# Minibinder designs for single strand binding protein

Target, single strand binding protein: MNKVILMGRLTRDPELRYTSGENSMAVARYTLAIDRAVKKQGEQSADFINCVAFSKAAEFAEKYFRQGMRVLVSGRLQTAKEKIQKEQVIIVQVWMQMDL

Starting binder: SDEELQQRFIIGAIFAADMLVVIEEAEKQGDEAERRRVLRLLGILLRALVRVAKRLGAPVDRIIDVFREIARQEGVPASKMEDVEAMLREYAQ

Modelled complex:
Amino acid sequence: MNKVILMGRLTRDPELRYTSGENSMAVARYTLAIDRAVKKQGEQSADFINCVAFSKAAEFAEKYFRQGMRVLVSGRLQTAKEKIQKEQVIIVQVWMQMDL
Amino acid sequence: SDEELQQRFIIGAIFAADMLVVIEEAEKQGDEAERRRVLRLLGILLRALVRVAKRLGAPVDRIIDVFREIARQEGVPASKMEDVEAMLREYAQ
Repeated sequence: MNKVILMGRLTRDPELRYTSGENSMAVARYTLAIDRAVKKQGEQSADFINCVAFSKAAEFAEKYFRQGMRVLVSGRLQTAKEKIQKEQVIIVQVWMQMDL
Repeated sequence: SDEELQQRFIIGAIFAADMLVVIEEAEKQGDEAERRRVLRLLGILLRALVRVAKRLGAPVDRIIDVFREIARQEGVPASKMEDVEAMLREYAQ
């Protein structure tokens, strides 16, 4: 099973881009800060997880997600090679704003 | 608006059903850390959903009926649904 459920806060507003071509698709990128359960002195207190959303989910994220907002996401883990090293991202399938 | 709150509740219920499936899979795999992590998130989510339902004026039995239908559609085991029903009744008090 490739399913990841995370709750965290946006580190910045999402970045929205569109793919090139006639049938362009919205792509939104954002990073969640997820607090670690056990905090040790001298260690990073949060994990930073890159998220990508497509199409209508991307447009919604750009419209409503803001820096500092607490969100719940469900998606799949995918490796991506964006530079000289592999990076892991969450392809978001379902999301929910937690500021209810 | 009530329509926005209803949509948030339905999305949250689908999310909770998804968490229950992940919890069951973690149990099968013996992944106790993941099971506890997602169970904690489920508690946070269910408390938020009860608050939404209270704003809608929905009685707890109505909430449970909606949740049962969503859980059935998502393939949630009956034993997990009973646990969620107990949590929802507790949080609604």

All structures and outcomes here are computed predictions, with no affinity measurements behind them.

## Design 1

What do I11M and F15L do in the binder's first helix?

This design far outperforms the start in silico, and both mutations carry forward. Binder Met11 packs against target Val94 and Trp95, where isoleucine only grazed Trp95. Binder Leu15 keeps target Leu72, Ser74, Val94 and Trp95 but releases Val73 and Met96. A smaller side chain may seat the helix better on these strands, though either mutation could be responsible.

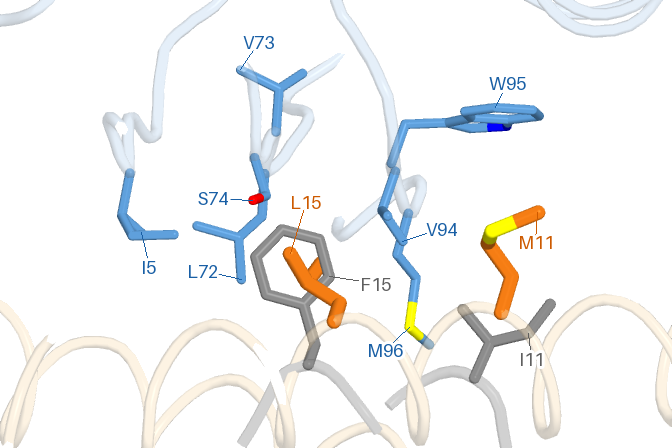
F15L and I11M, with old side chains gray and new ones orange, beside target residues in blue, including Leu72, Val94 and Trp95. Dashes in these pictures mark polar contacts in a single prediction; the text counts only contacts that most of the models share.

## Design 2

How do R8D and M19I, also in helix 1, fare?

The pair greatly underperforms the best design so far in silico. Binder Arg8 rested against target Met96 and Leu100, whereas aspartate merely brushes Phe60 and Met96. Binder Ile19 scarcely reaches target Ile5 and Leu72, suggesting that methionine's length matters.

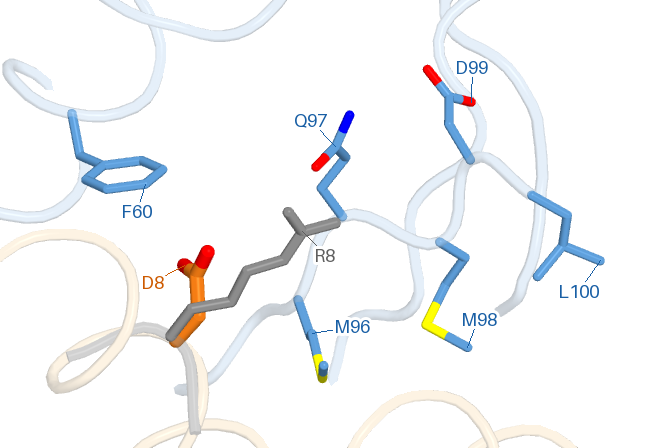
R8D near target Phe60, Met96 and Leu100.

## Design 3

What if helix 2 takes L41F and L49F?

The design underperforms in silico. Binder Phe41 adds target Ile5 and Leu72 to its Met7 contact, while binder Phe49 stays on target Met96. However, binder Leu45 loses target Leu72, so the rings may displace neighbouring packing.

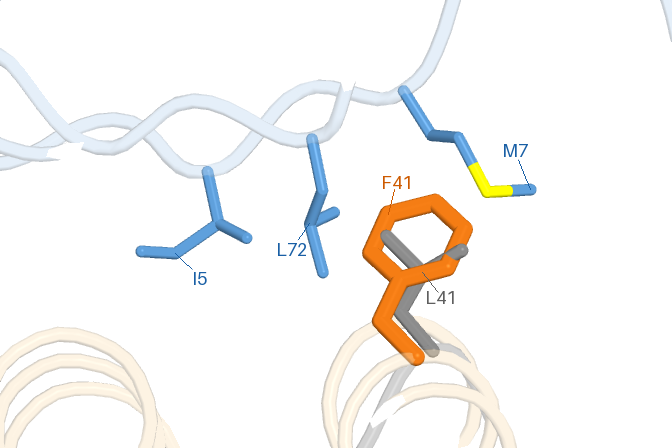
L41F beside target Ile5, Met7 and Leu72.

## Design 4

What follows from V21E in helix 1 and A48F in helix 2?

Together they outperform the best design so far in silico and are kept. Both old side chains hardly reached the target. Binder Glu21 now lies against target Met1 and forms a salt bridge with Lys3, while binder Phe48 covers target Met96 and loop residues Met98, Asp99 and Leu100. Charge pairing and hydrophobic burial could both contribute.

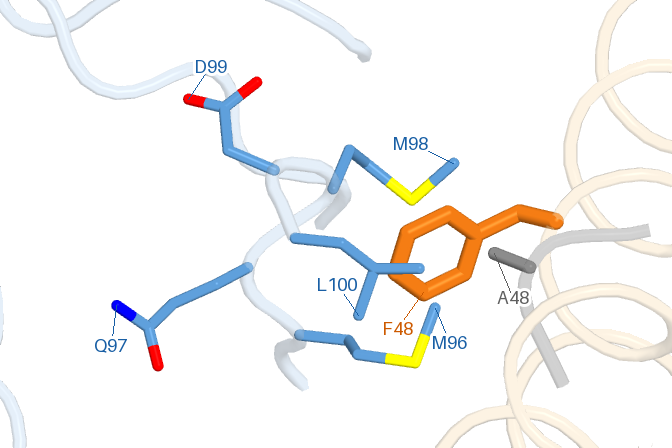
A48F alongside target Met96 through Leu100.

## Design 5

How does helix 1 respond to M19F and V22W?

In silico, this design underperforms by a wide margin. Binder Phe19 retains target Ile5 and Leu72, but binder Trp22 loses valine's contact with target Lys3. Binder Glu21 and Glu25 also leave target Met1, perhaps because the added bulk pushes the helix away.

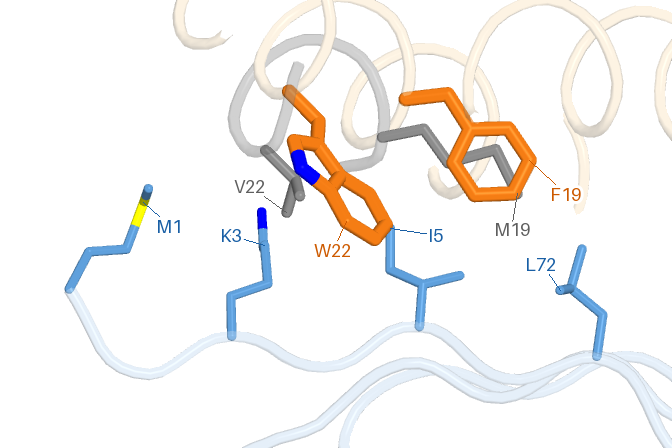
M19F and V22W with target Met1, Lys3, Ile5 and Leu72.

## Design 6

What happens when R8M, M11P and I14L in helix 1 join R55K in helix 2?

The combination outperforms design 4 in silico and becomes the best design so far. Binder Met8 trades arginine's hydrogen bonds to target Gln97 and Asp99 for packing against Met96, and binder Leu14 stays on target Val94. Binder Pro11 only skims the target, and binder Lys55 lets go of target Leu100. These contacts do not readily explain the gain.

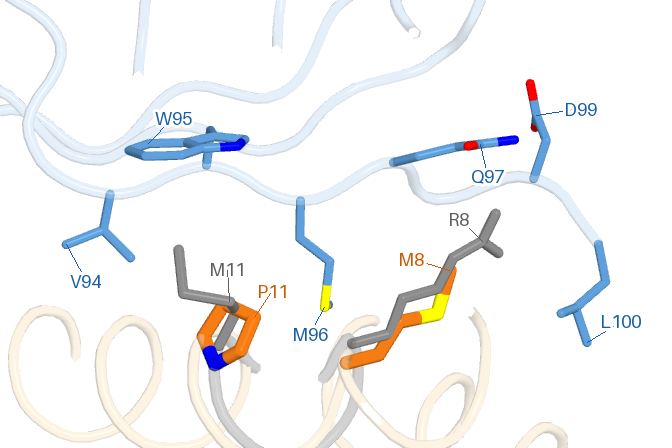
R8M and M11P near target Val94, Trp95, Met96 and Gln97.

## Design 7

Where do I44L and F48I in helix 2 leave the design?

It underperforms in silico. Binder Leu44 reaches target Met98 as well as Met7, but binder Ile48 gives up target Met96 and Asp99. Isoleucine probably covers this patch less well than a broad ring.

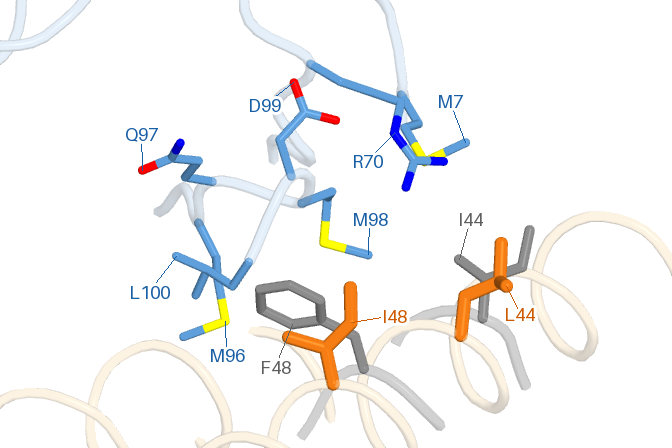
F48I and I44L beside target Met7, Met96, Met98 and Leu100.

## Design 8

What comes of pairing M19L in helix 1 with R37M in helix 2?

The result underperforms heavily in silico. Binder Leu19 keeps target Ile5 but loses Leu72. Binder Met37 cannot supply the side-chain hydrogen bond that arginine donated to the backbone of target Ile5. Either loss could matter.

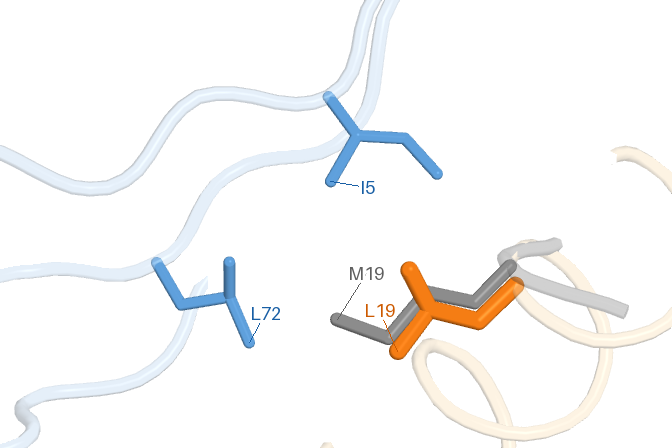
M19L next to target Ile5 and Leu72.

## Design 9

How do E4Y, D18L, L41V and F48M, spread over both helices, compare?

They far underperform the best design so far in silico. Binder Tyr4 gains packing against target Phe60, Tyr64 and Gln97, binder Val41 exchanges target Ile5 for Leu72, and binder Met48 retains phenylalanine's partners. Binder Leu18, however, forfeits aspartate's salt bridge to target Lys3 and hydrogen bond to Ser74, plausibly part of the cost.

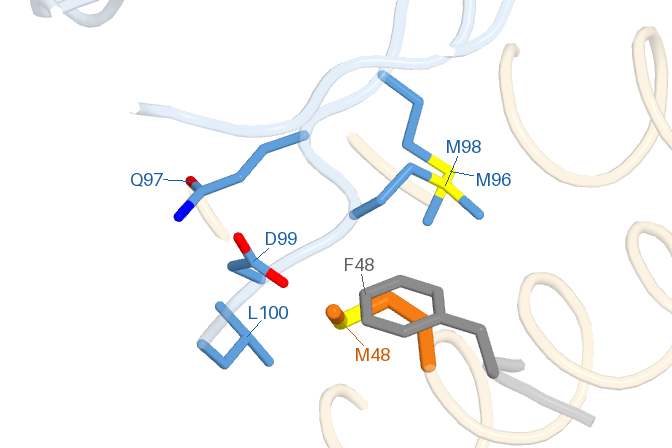
F48M with target Met96 through Leu100.

## Design 10

What is the effect of E21D in helix 1 and V38W in helix 2?

This pair underperforms in silico. Binder Asp21 loses target Met1 and the Lys3 salt bridge, presumably because it is too short. Binder Trp38 settles against target Ile5, which valine only grazed, but binder Val22 loses its packing there.

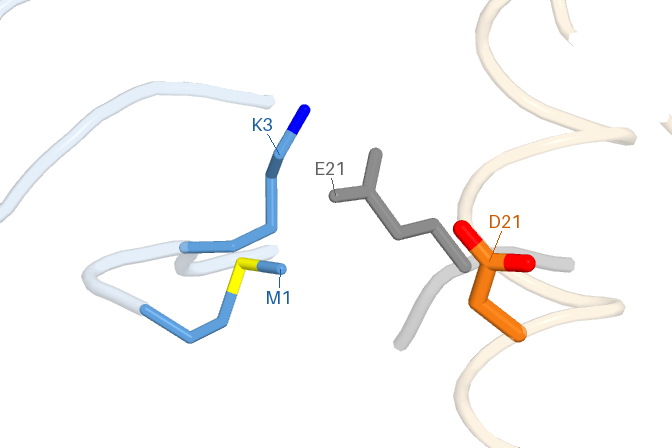
E21D near target Met1 and Lys3.

## Design 11

Do L15F and F48Y, one on each helix, change the prediction?

Yes, the design strongly underperforms in silico. Binder Phe15 adds target Ile5 and Trp95, while binder Tyr48 loses target Asp99 and hydrogen-bonds to the Gln97 backbone. Extra contacts need not mean a better fit: as in design 1, leucine appears preferable at position 15, although neither comparison isolates it.

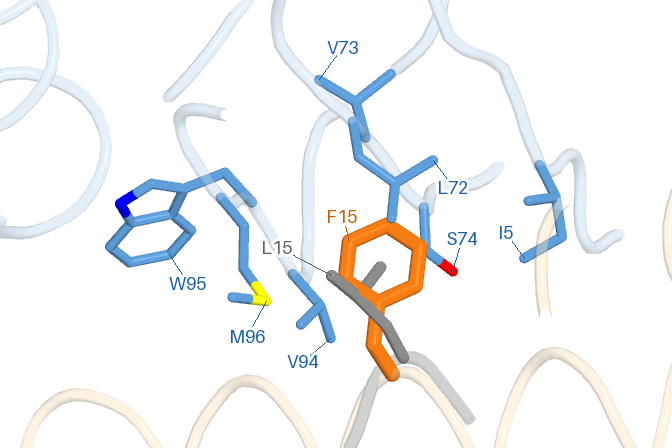
L15F among target Ile5, Leu72, Val94 and Trp95.

## Design 12

What about L15W in helix 1 with R37E in helix 2?

The design underperforms sharply in silico. Its placement on the target is too uncertain to read contacts from. Tryptophan may crowd the strands where leucine sat, and glutamate cannot replace arginine as a hydrogen-bond donor.

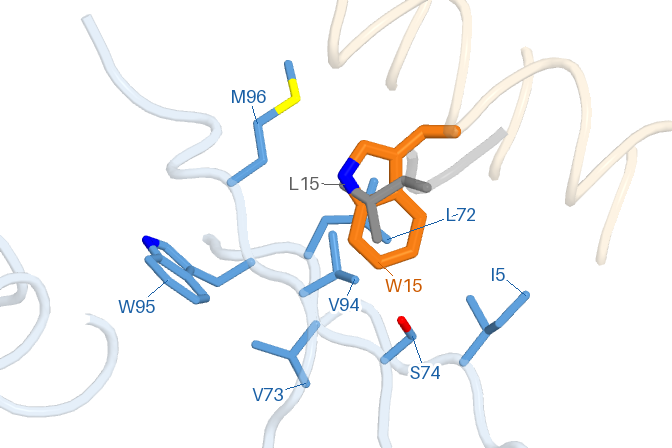
L15W with target Leu72, Ser74, Val94 and Met96.

## Design 13

How does the interface take D18W and L41W?

In silico, the tryptophans greatly underperform the residues they replace. Binder Trp18 touches target Lys3, Ser74 and Val94 but lacks aspartate's salt bridge and hydrogen bond. Binder Trp41 keeps target Met7 and loses Ile5. Bulk seems a poor substitute for those interactions.

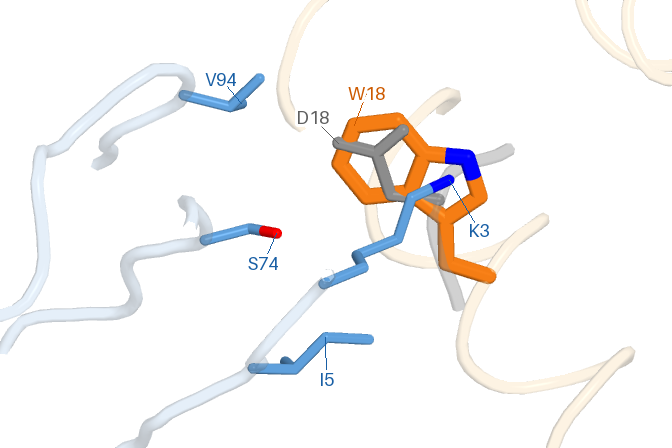
D18W beside target Lys3, Ser74 and Val94.

## Design 14

What results when D18L accompanies I44R, F48I and R51K in helix 2?

This design underperforms by a large margin in silico. Binder positions 18 and 21 lose their salt bridges to target Lys3, and binder Arg44 approaches target Arg70, where like charges probably repel. Binder Ile48 and Lys51 lose target Asp99 and Leu100, respectively.

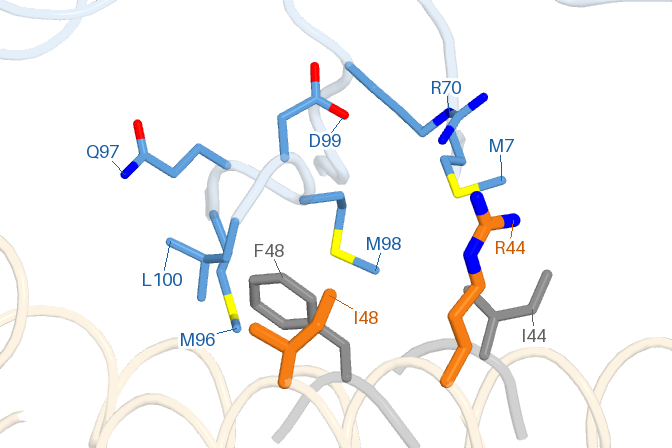
F48I and I44R near target Met7, Arg70 and Met98.

## Design 15

How do the neighbouring mutations D18E and M19W fare?

They underperform severely in silico, although binder Glu18 preserves the polar bonds to target Lys3 and Ser74, and binder Trp19 still meets target Ile5 and Leu72. The larger side chains may shift helix 1, since binder Leu14 loses target Val94 and binder Leu15 loses target Val73 and Ser74.

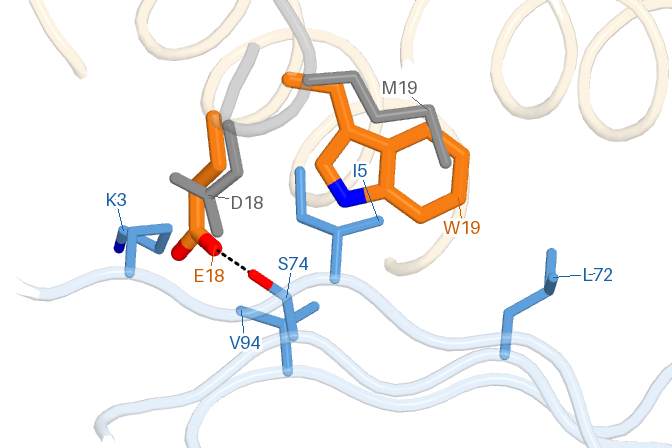
D18E and M19W with target Lys3, Ile5, Leu72 and Ser74.

## Design 16

What do M8R and E25D do toward opposite ends of helix 1?

The design roughly matches the best design so far in silico and is not carried forward. Binder Arg8 keeps target Met96 and adds hydrogen bonds to the Gln97 and Asp99 backbone, without evident net benefit. Binder Asp25 contacts target Met1, as glutamate did.

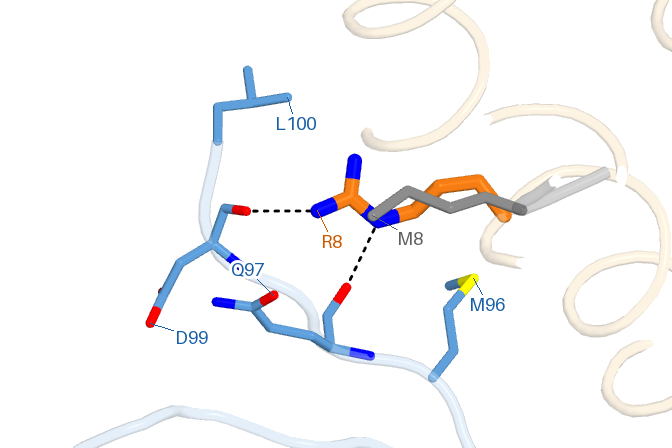
M8R beside target Met96, Gln97 and Asp99.

## Design 17

What if D18L is combined with R51V in helix 2?

The combination underperforms in silico. Binder Leu18 touches target Lys3 without pairing with its charge and loses Ser74. Binder Val51 hardly reaches target Leu100, against which arginine packed. Both losses may contribute.

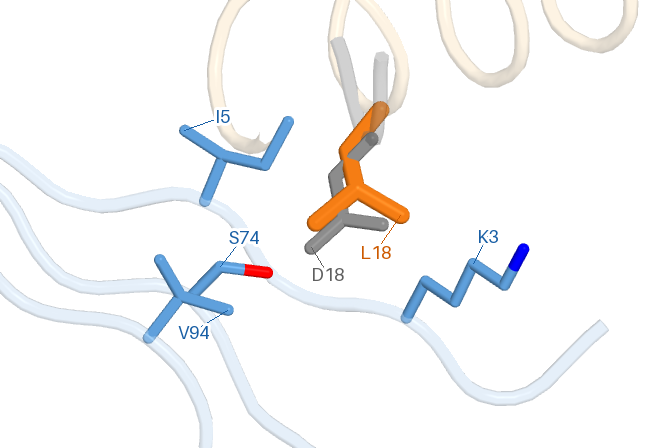
D18L near target Lys3 and Ser74.

## Design 18

How do Q7G and K28R in helix 1 compare?

They come out about level with the best design so far in silico and are not kept. Neither position makes lasting contact with the target before or after, which may explain the tie.

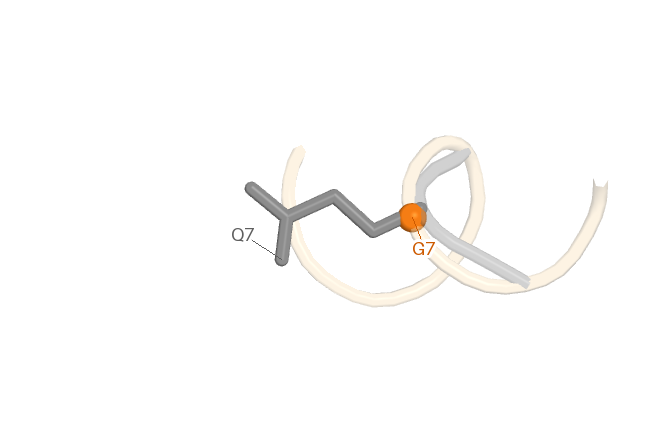
Q7G, with no target residue near enough to draw.

## The final design and what the predictions favor

Design 6 is the best overall and far outperforms the start in silico, with a confidently predicted interface. It carries R8M, I11P (by way of methionine), I14L, F15L, V21E, A48F and R55K.

Final binder: SDEELQQMFIPGALLAADMLEVIEEAEKQGDEAERRRVLRLLGILLRFLVRVAKKLGAPVDRIIDVFREIARQEGVPASKMEDVEAMLREYAQ

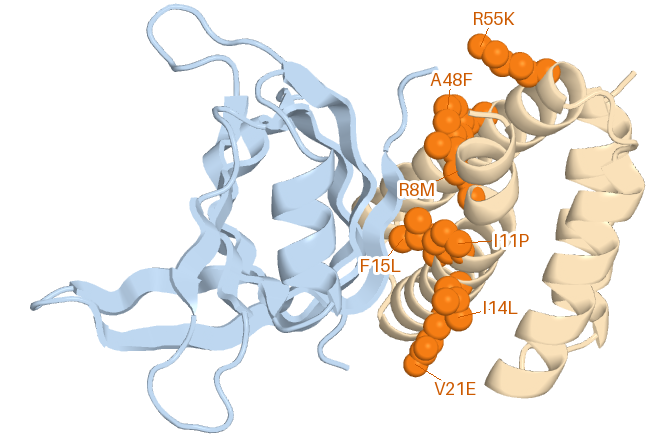
The final complex, with the target pale blue, the binder pale orange and side chains that differ from the start as orange spheres.

Because mutations come in groups, preferences at individual positions are inferences. The predictions favor an aliphatic core of binder Leu14, Leu15, Met19, Val22, Leu41, Ile44 and Leu45 against the target strands bearing Ile5, Met7, Leu72 and Val94. Binder Phe48 supplies a ring over target Met96 and the following loop, flanked by binder Leu49 and Arg51.

Around this core, they favor binder Asp18 and Glu21 pairing with target Lys3, Asp18 also bonding to target Ser74, and binder Arg37 bonding to the backbone of target Ile5. They disfavor aromatic bulk at binder positions 15, 19, 22 and 41, replacing binder Asp18, Met19, Arg37 or Phe48, and placing positive charge beside target Arg70.